Student: The target is a bacterial YCII-related domain-containing protein, or possibly one domain of it. Its sequence is: METTHVLYLATPPRPSFYMDATPEEYAVIEQHFAFLDGLRQQGKLVLAGPALDGAFGVAILKITDLDEARTIVATDPAVVTGLFTPSLHPLSLGPVTP

The binder is a nanobody, which starts as: QVQLVESGGGLVQAGGSLRLSCAASGYLIFLYTVGWFRQAPGKEREGVAAMRRFSGSTLYADSVKGRFTISRDKGKNTVYLQMDSLKPEDTATYYCAAAGIFSGSGEYDHWGQGTQVTVSS

Here is the predicted structure of the unmutated complex.
């Protein structure tokens, strides 16, 4: 089974984070969004968004090499600052009927 | 699916006040920049007020500064437009819109159905 994508789960520091983030945390989130937009511009981001229950943010990366994904995610400002705890999972995704 | 539903429009005398609400479902409103727009018959749609995601920094059209106030309630997942000192020129359909996470400046991806505001002289 081949890796086609990498799931990047970004766990916030607390379940209430999206409701009560501080101004400093807002600034890191803006840098995190800029990081994701950079991946999107490179064709490496399929989708991203927060879980509505606050459990984590999701990003599906179009990257087939897990070590490459680890290297890239380690540069995420939210990971560098320790704001988000990353978890990376290789995926084998196929087409779905529309 | 993301939906925005405006409410609070109606008929009001000049000098009066209205509060519009924009209730969001399918996403957390404060993670997105939200704007209020209006369109009078025969005119182009124009921006009225906006609130930047996270920080809540606001921007107003010159024609409404000091009279209109945008605000939000995170717990109700709702954005408001308080409209005071209303003038007949404010008569329009008012729309709530939200920008996507990666939208360019001034691009809004999600729109409500609109609510009518009519200001009589």
């Amino acid at each position: 089974m081949e890796t086609t994508h990498v799931l990047y789960l970004a766990t916030p520091p607390r379940p209430s984070f999206y409701m009560d983030a501080t101004p400093e945390e807002y600034a890191v989130i803006e840098q995190h969004f800029a990081f994701l937009d950079g991946l999107r511009q490179q064709g490496k981001l399929v989708l991203a968004g927060p879980a509505l229950d606050g459990a984590f943010g999701v990003a599906i990366l179009k990257i087939t090499d897990l070590d490459e994904a680890r290297t890239i995610v380690a540069t995420d400002p939210a990971v560098v600052t320790g704001l988000f705890t990353p978890s990376l999972h290789p995926l084998s995704l196929g087409p779905v009927t529309p | 699916q993301v939906q925005l539903v405006e409410s609070g429009g109606g008929l009001v005398q000049a000098g009066g006040s209205l509060r519009l609400s924009c209730a969001a479902s399918g996403y957390l409103i404060f993670l997105y920049t939200v704007g209020w727009f209006r369109q009078a018959p025969g005119k182009e749609r124009e921006g009225v007020a906006a609130m930047r995601r996270f920080s809540g920094s606001t921007l107003y059209a010159d024609s409404v500064k000091g009279r209109f106030t945008i605000s939000r309630d995170k717990g109700k997942n709702t954005v408001y437009l308080q409209m005071d000192s209303l003038k007949p020129e404010d008569t329009a359909t008012y729309y709530c819109a939200a920008a996507g996470i990666f939208s360019g400046s001034g691009e809004y991806d999600h729109w409500g159905q609109g609510t009518q505001v009519t200001v009589s002289s």

Which site on the target are we considering?

Tutor: It takes in Y18, M19, Y26, I29, E30, F33, L36, D37 and R40 on helices, A48 and P50 in strand structure, and L45, A51 and L52 in loops. Numbering runs sequentially along each chain, with no antibody scheme. Every structure and binding effect we discuss is computed from models of the complex rather than measured.

Student: The first change is I to M at position 101, in the binder's CDR3 loop. The starting design has no reliable placement, so I101 has no contacts to name. How does the variant compare in affinity?

Tutor: It is predicted to outperform the start and becomes the current lead. M101 rests against target F33 and A48. Methionine is longer and more flexible than isoleucine, which may let it reach this hydrophobic patch.

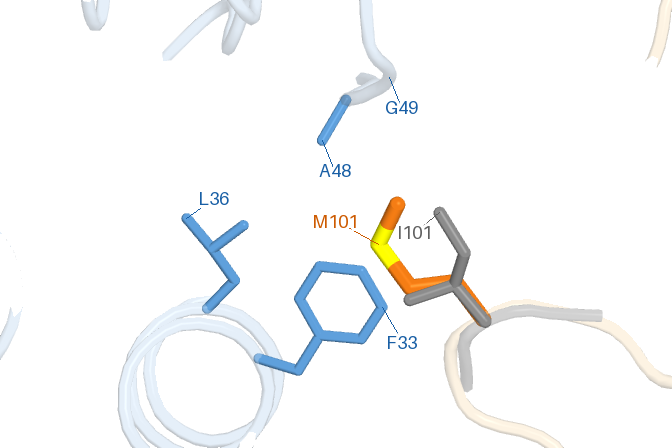
I to M at position 101, with the old side chain gray, the new one orange, and target F33, L36, A48 and G49 blue. Here and below, any dashes link polar atoms that lie close in one sampled model; the text goes by what most predictions agree on, which may be fewer bonds.

Student: I only have budget for variants that improve binding. Does F to W at position 54 qualify? In CDR2, F54 lies against target Y26, I29, E30 and F33.

Tutor: It doesn't; predicted binding drops sharply, so F54 stays. The model no longer settles on a binding arrangement. Tryptophan's double ring is probably too bulky for this spot on the helix.

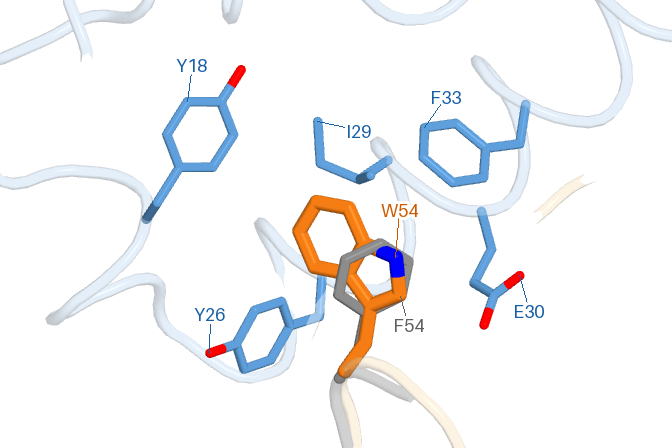
F to W at position 54, overlaid on the earlier design's pose, with target Y18, Y26, I29, E30 and F33.

Student: Take G to H at position 26 with F to D at position 102. Binder G26, in CDR1, has no consistent contact, while F102 touches target L36, D37, R40 and L45. Might this variant bind more poorly?

Tutor: Yes, far poorer binding is expected, with no dependable placement, and neither change is kept. Aspartate would put a negative charge beside the target's leucines and D37, a plausible cause, though the histidine may contribute.

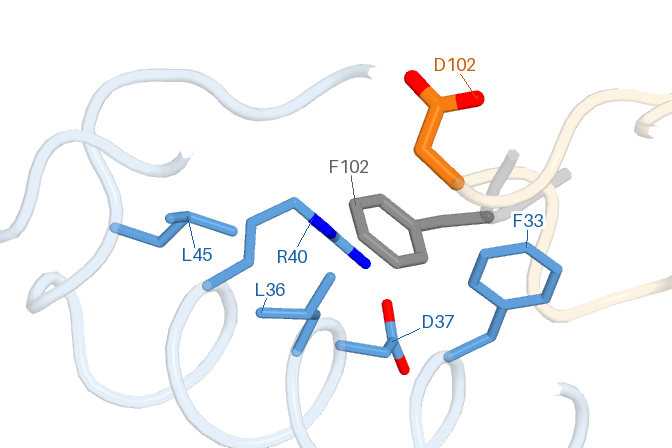
F to D at position 102, with target F33, L36, D37, R40 and L45.

Student: What consequence does Y to Q at position 27 have, together with L to E at position 31? In CDR1, Y27 has no regular partner and L31 meets target P50.

Tutor: Predicted binding becomes much weaker, and the current lead stands. The variant cannot be placed with confidence. Burying a charge against proline could be costly, but the two changes are not separated here.

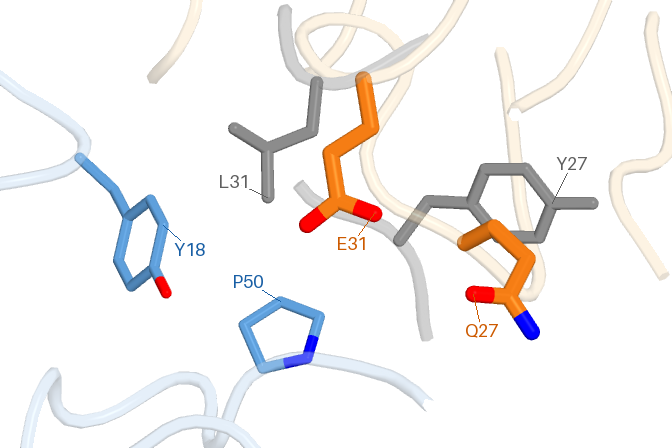
L to E at position 31 and Y to Q at position 27, with target Y18 and P50.

Student: How does L to V at position 31 plus F to Y at position 102 compare with the current lead? L31 touches target P50, and F102 touches target L36, D37, R40 and L45.

Tutor: It falls far short in the prediction and is dropped. Both changes look conservative, yet no clear binding mode remains. Valine may be too short to reach, tyrosine's hydroxyl may fit badly, or both.

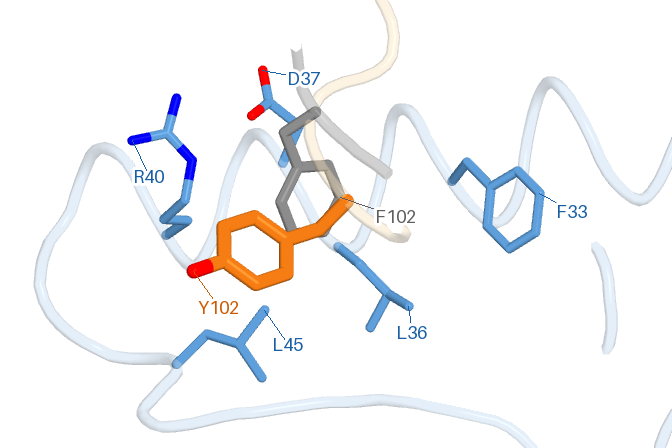
F to Y at position 102, with target F33, L36, D37, R40 and L45.

Student: Does G to S at position 100 earn a place in my budget? This CDR3 glycine makes no lasting contact with the target.

Tutor: It doesn't; modelled binding goes down and the placement becomes uncertain. Contacts don't explain this. Perhaps the loop needs a backbone shape that glycine adopts more easily.

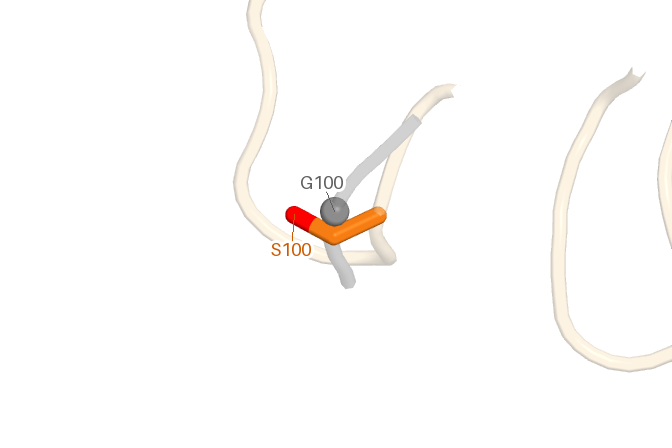
G to S at position 100, with no target residue near enough to draw.

Student: In CDR2, R53 forms a salt bridge with target E30 and leans on target F33. Might R to L at position 53 weaken binding?

Tutor: Yes, much weaker binding is expected, so arginine stays. No convincing complex emerges. Leucine is hydrophobic but cannot pair with a carboxylate, so the lost salt bridge is the likely cost.

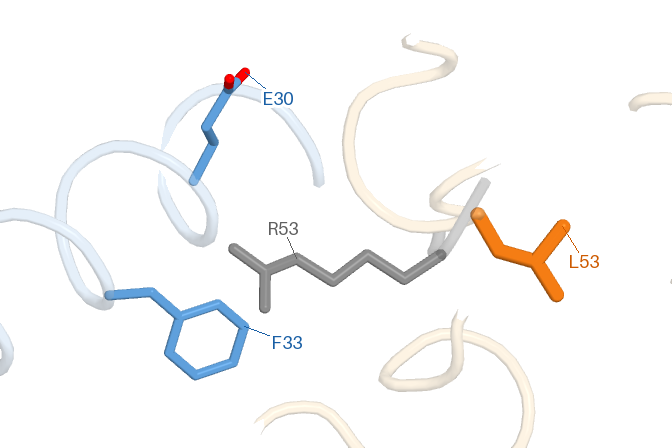
R to L at position 53, with target E30 and F33.

Student: What follows from Y to L at position 27 with R to Y at position 53? Binder Y27 lacks a stable contact, while R53 engages target E30 and F33.

Tutor: Computed binding becomes far weaker, and both changes are discarded. The binder's position is unresolved. I suspect the missing positive charge again, although an effect from position 27 cannot be excluded.

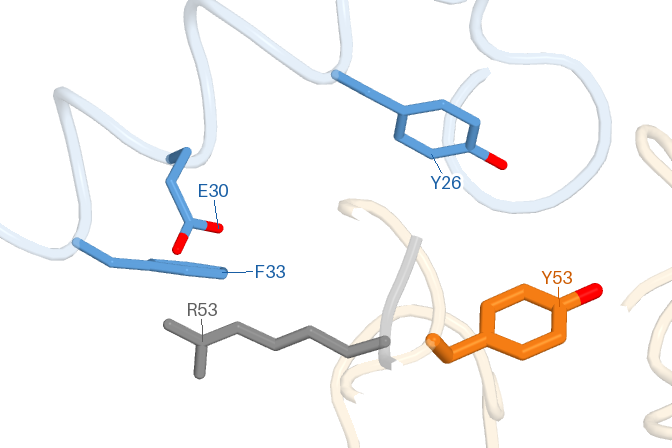
R to Y at position 53, with target Y26, E30 and F33.

Student: How does F to Y at position 102 compare with the current lead when made alone? It alters the ring lying among target L36, D37, R40 and L45.

Tutor: It is predicted to fall short, so F102 remains. There is no trustworthy placement, perhaps because the hydroxyl is partly buried without a good partner. The loss is smaller than when valine also occupies position 31, suggesting that valine adds harm in that pair.

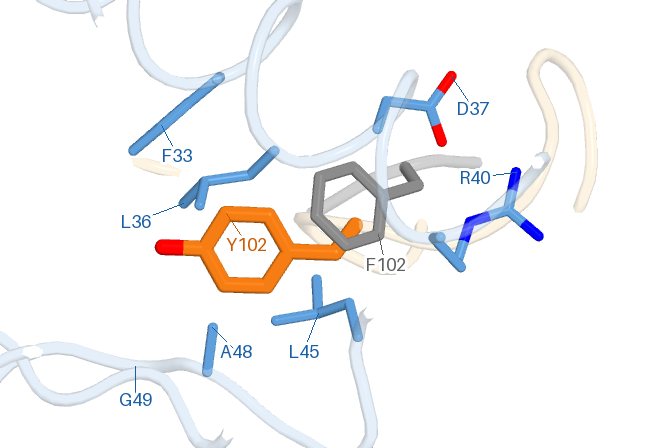
F to Y at position 102, with target F33, L36, D37, R40, L45, A48 and G49.

Student: Is R to M at position 53 worth paying for? It replaces the arginine that contacts target E30 and F33.

Tutor: It isn't; predicted binding falls steeply, and the complex is poorly defined. Methionine keeps a long, flexible chain without the charge, so that shape alone seems insufficient.

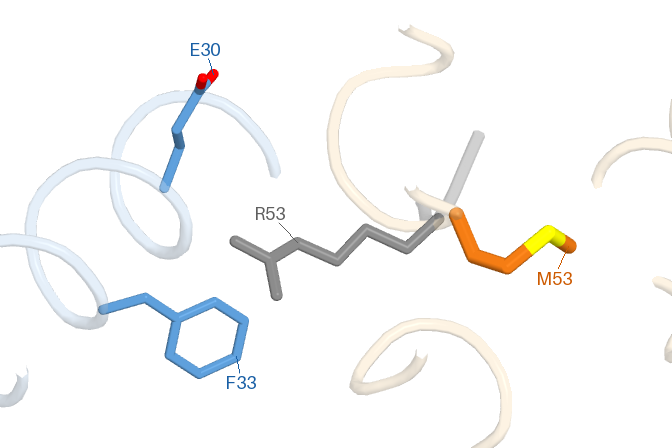
R to M at position 53, with target E30 and F33.

Student: Consider Y to F at position 27 with F to L at position 54. Y27 has no settled contact, and F54 touches target Y26, I29, E30 and F33. Should I expect poorer binding?

Tutor: No; it is predicted to bind better, and both changes enter the current lead. L54 touches the same target residues, F27 still has no steady partner, and binder F30 loses contact with target M19. Leucine may fit the helix more comfortably, consistent with tryptophan being too large, but neither change can be credited alone.

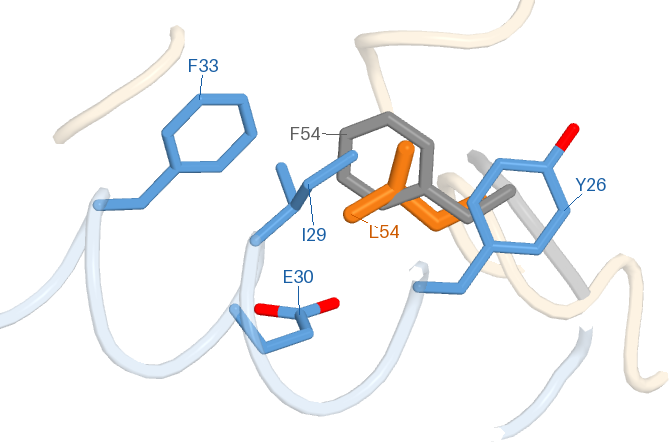
F to L at position 54, with target Y26, I29, E30 and F33.

Student: What is the effect of L to V at position 28 with R to Y at position 53? In CDR1, L28 rests on target L52, while R53 bridges to target E30 and touches F33.

Tutor: Modelled binding becomes much weaker, so neither is adopted. The variant has no reliable docking arrangement. That fits the earlier losses of R53, though the shorter valine may also give up useful packing.

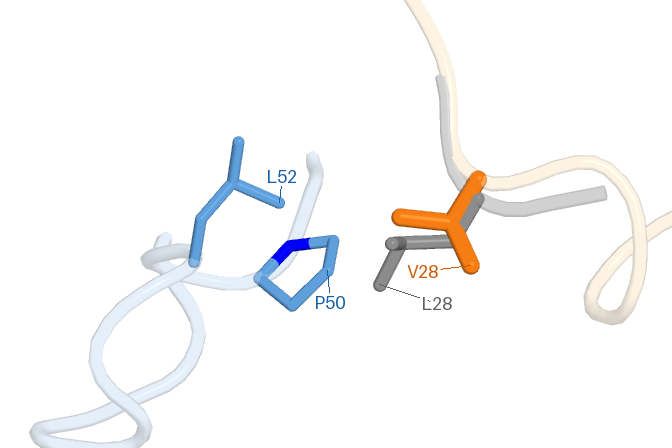
L to V at position 28, overlaid on the earlier design's pose, with target P50 and L52.

Student: How does L to F at position 31 with Y to R at position 32 measure up? L31 contacts target P50, and binder Y32 has no persistent contact.

Tutor: It outperforms the current lead in the prediction and replaces it. F31 reaches target Y18 and F33 as well as P50, while R32 finds no regular partner. Binder F30 gains target A21 and Y26, and binder S55 also meets Y26. Meanwhile, binder L54 loses target F33, and framework K74 loses a hydrogen bond to target Y26. The broader reach of the aromatic ring is a plausible reason for the gain, but it is not isolated from the arginine.

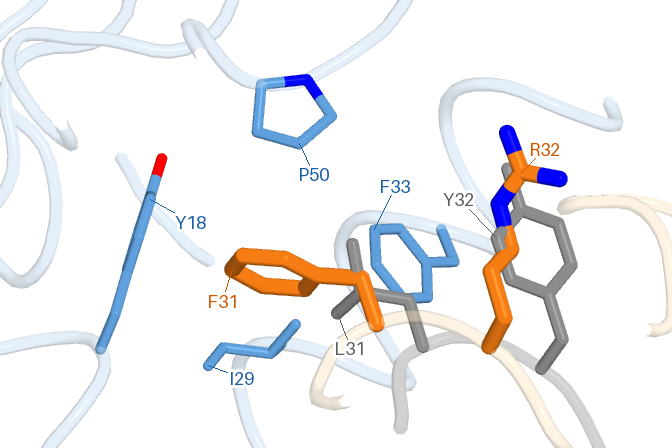
L to F at position 31 and Y to R at position 32, with target Y18, I29, F33 and P50.

Student: Binder L28 now touches target Y18 and L52. Does L to W at position 28 qualify for my budget?

Tutor: It doesn't; computed binding goes down. W28 still touches target L52 and adds a hydrogen bond to its backbone, but loses Y18. Binder F30 also loses target Y18 and A21, and binder S55 loses target Y26. The large ring seems to disturb more packing than its hydrogen bond repays.

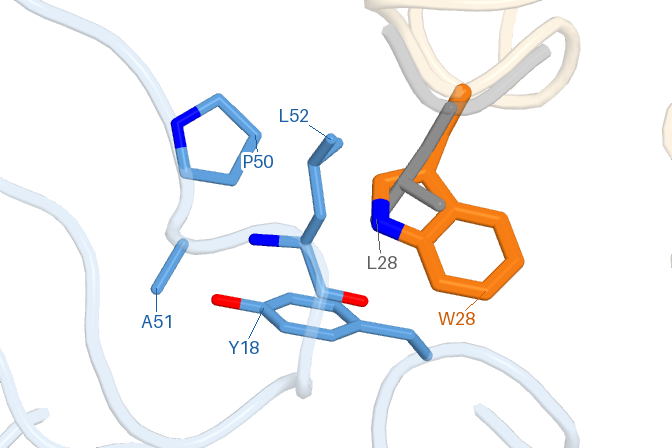
L to W at position 28, with target Y18, P50, A51 and L52.

Student: In CDR1, F30 sits against target Y18, A21 and Y26. Might F to G at position 30 make binding poorer?

Tutor: No; better binding is expected, and this becomes the current lead. The backbone of G30 hydrogen-bonds to target Y18. Binder L28 gains target P50, and L54 regains target F33, though S55 loses target Y26. Binder K74 moves its hydrogen bond from the backbone of target M19 to that of Y18. Removing the ring may let the loop settle closer, improving its neighbours' fit.

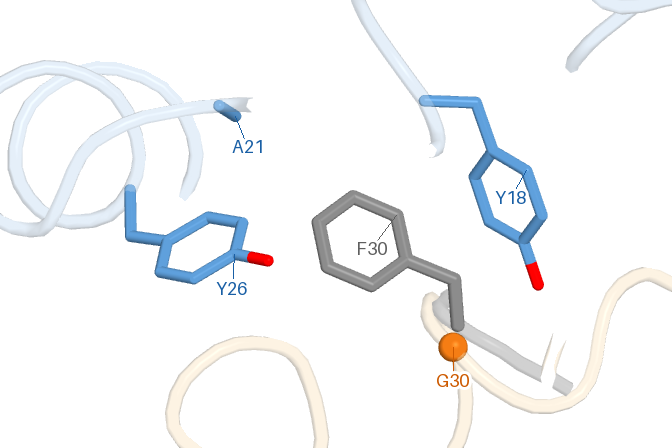
F to G at position 30, with target Y18, A21 and Y26.

Student: What does F to Y at position 27 do to binding? F27 only grazes target L52.

Tutor: Predicted binding becomes far weaker, so F27 is retained. The model cannot place the variant securely. So slight a contact doesn't explain so large a loss, especially as earlier leads carry tyrosine here. The hydroxyl might interfere with the loop's present shape.

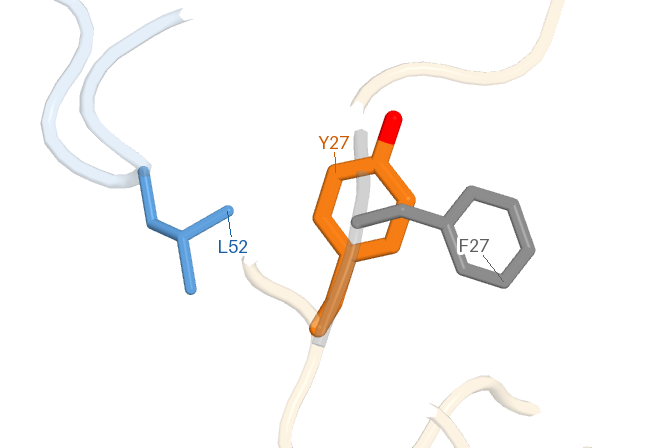
F to Y at position 27, overlaid on the earlier design's pose, with target L52.

Student: How does R to M at position 53 fare against the current lead, with its altered loops? R53 still pairs with target E30 and lies against F33.

Tutor: It falls far short in predicted affinity and is set aside. Again no well-defined complex forms, so the packing gained elsewhere apparently cannot replace the salt bridge.

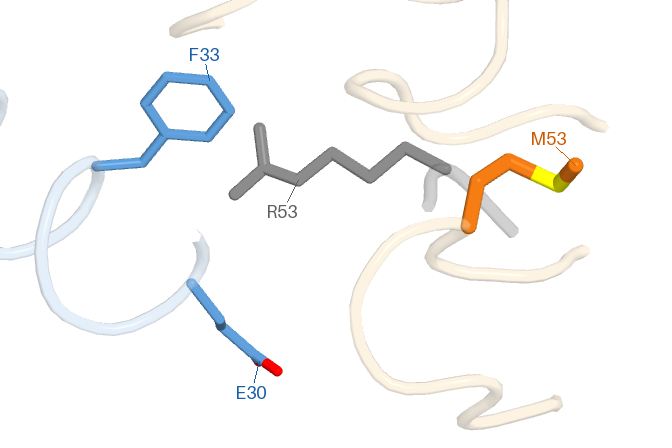
R to M at position 53, with target E30 and F33.

Student: Would F to I at position 102 justify the expense? F102 still contacts target L36, D37, R40 and L45.

Tutor: It wouldn't; modelled binding goes down greatly. I102 keeps target L36 and D37 but loses R40 and L45, although binder M101 gains target P50. The shorter, branched side chain probably cannot span the patch that the flat ring covers.

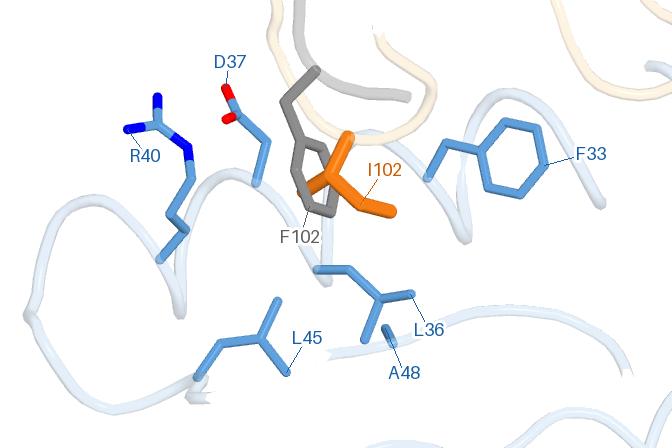
F to I at position 102, with target F33, L36, D37, R40, L45 and A48.

Student: Binder G26 just brushes target L52. Might G to S at position 26 reduce binding?

Tutor: Yes, far poorer binding is expected, and glycine stays. The variant's placement is uncertain, and the contacts offer little explanation. A side chain here may crowd the loop or restrict its backbone, which would also fit the earlier variant with histidine.

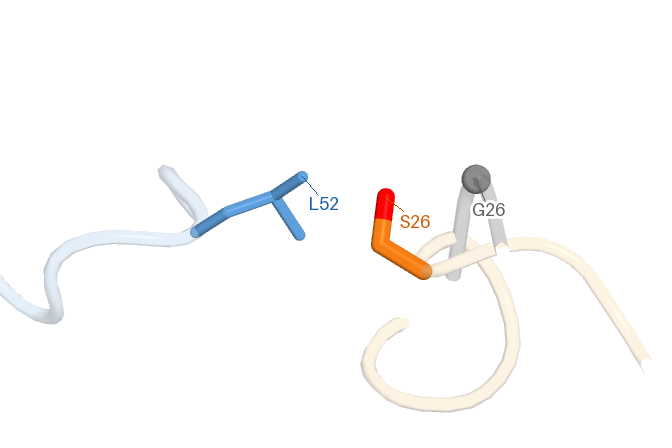
G to S at position 26, with target L52.

Student: Which design comes out best overall?

Tutor: The one combining I to M at position 101, Y to F at position 27, F to L at position 54, L to F at position 31, Y to R at position 32 and F to G at position 30. It is predicted to bind far better than the start, with a confidently modelled interface. Its sequence is: QVQLVESGGGLVQAGGSLRLSCAASGFLIGFRTVGWFRQAPGKEREGVAAMRRLSGSTLYADSVKGRFTISRDKGKNTVYLQMDSLKPEDTATYYCAAAGMFSGSGEYDHWGQGTQVTVSS

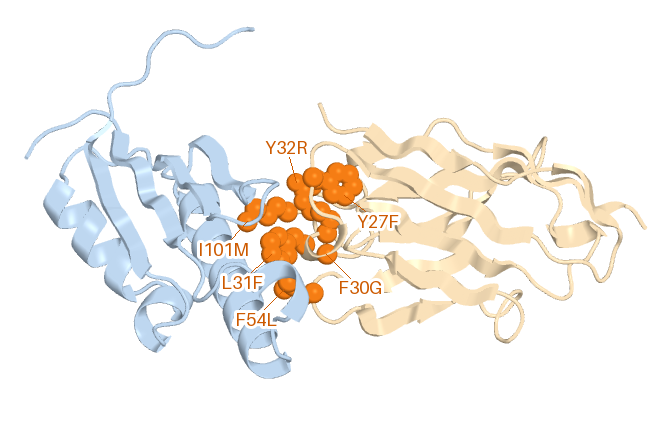
The whole final complex, with the target pale blue, the binder pale orange, and side chains that differ from the start as orange spheres.

Student: What does this target want from a binder?

Tutor: The predictions favor well-fitted hydrophobic side chains around target F33, beside a salt bridge. Binder F31, R53, L54 and M101 all meet that ring. They favor arginine at 53 to pair with target E30, flexible methionine at 101, and phenylalanine at 102 to span target L36, D37, R40 and L45. Leucine at 54 along the helix and phenylalanine at 31 against target Y18 and P50 also appear suitable, though each arrives with a second change.

Around target Y18, the models favor leucine at 28 and glycine at 30, with framework K74 adding hydrogen bonds to target Y18 and Y26. They also favor keeping binder G26, F27 and G100, despite little direct contact. They disfavor uncharged replacements at 53, tryptophan at 28 or 54, and a more polar or smaller side chain at 102. On the evidence of paired changes only, they also disfavor a short or acidic side chain at 31.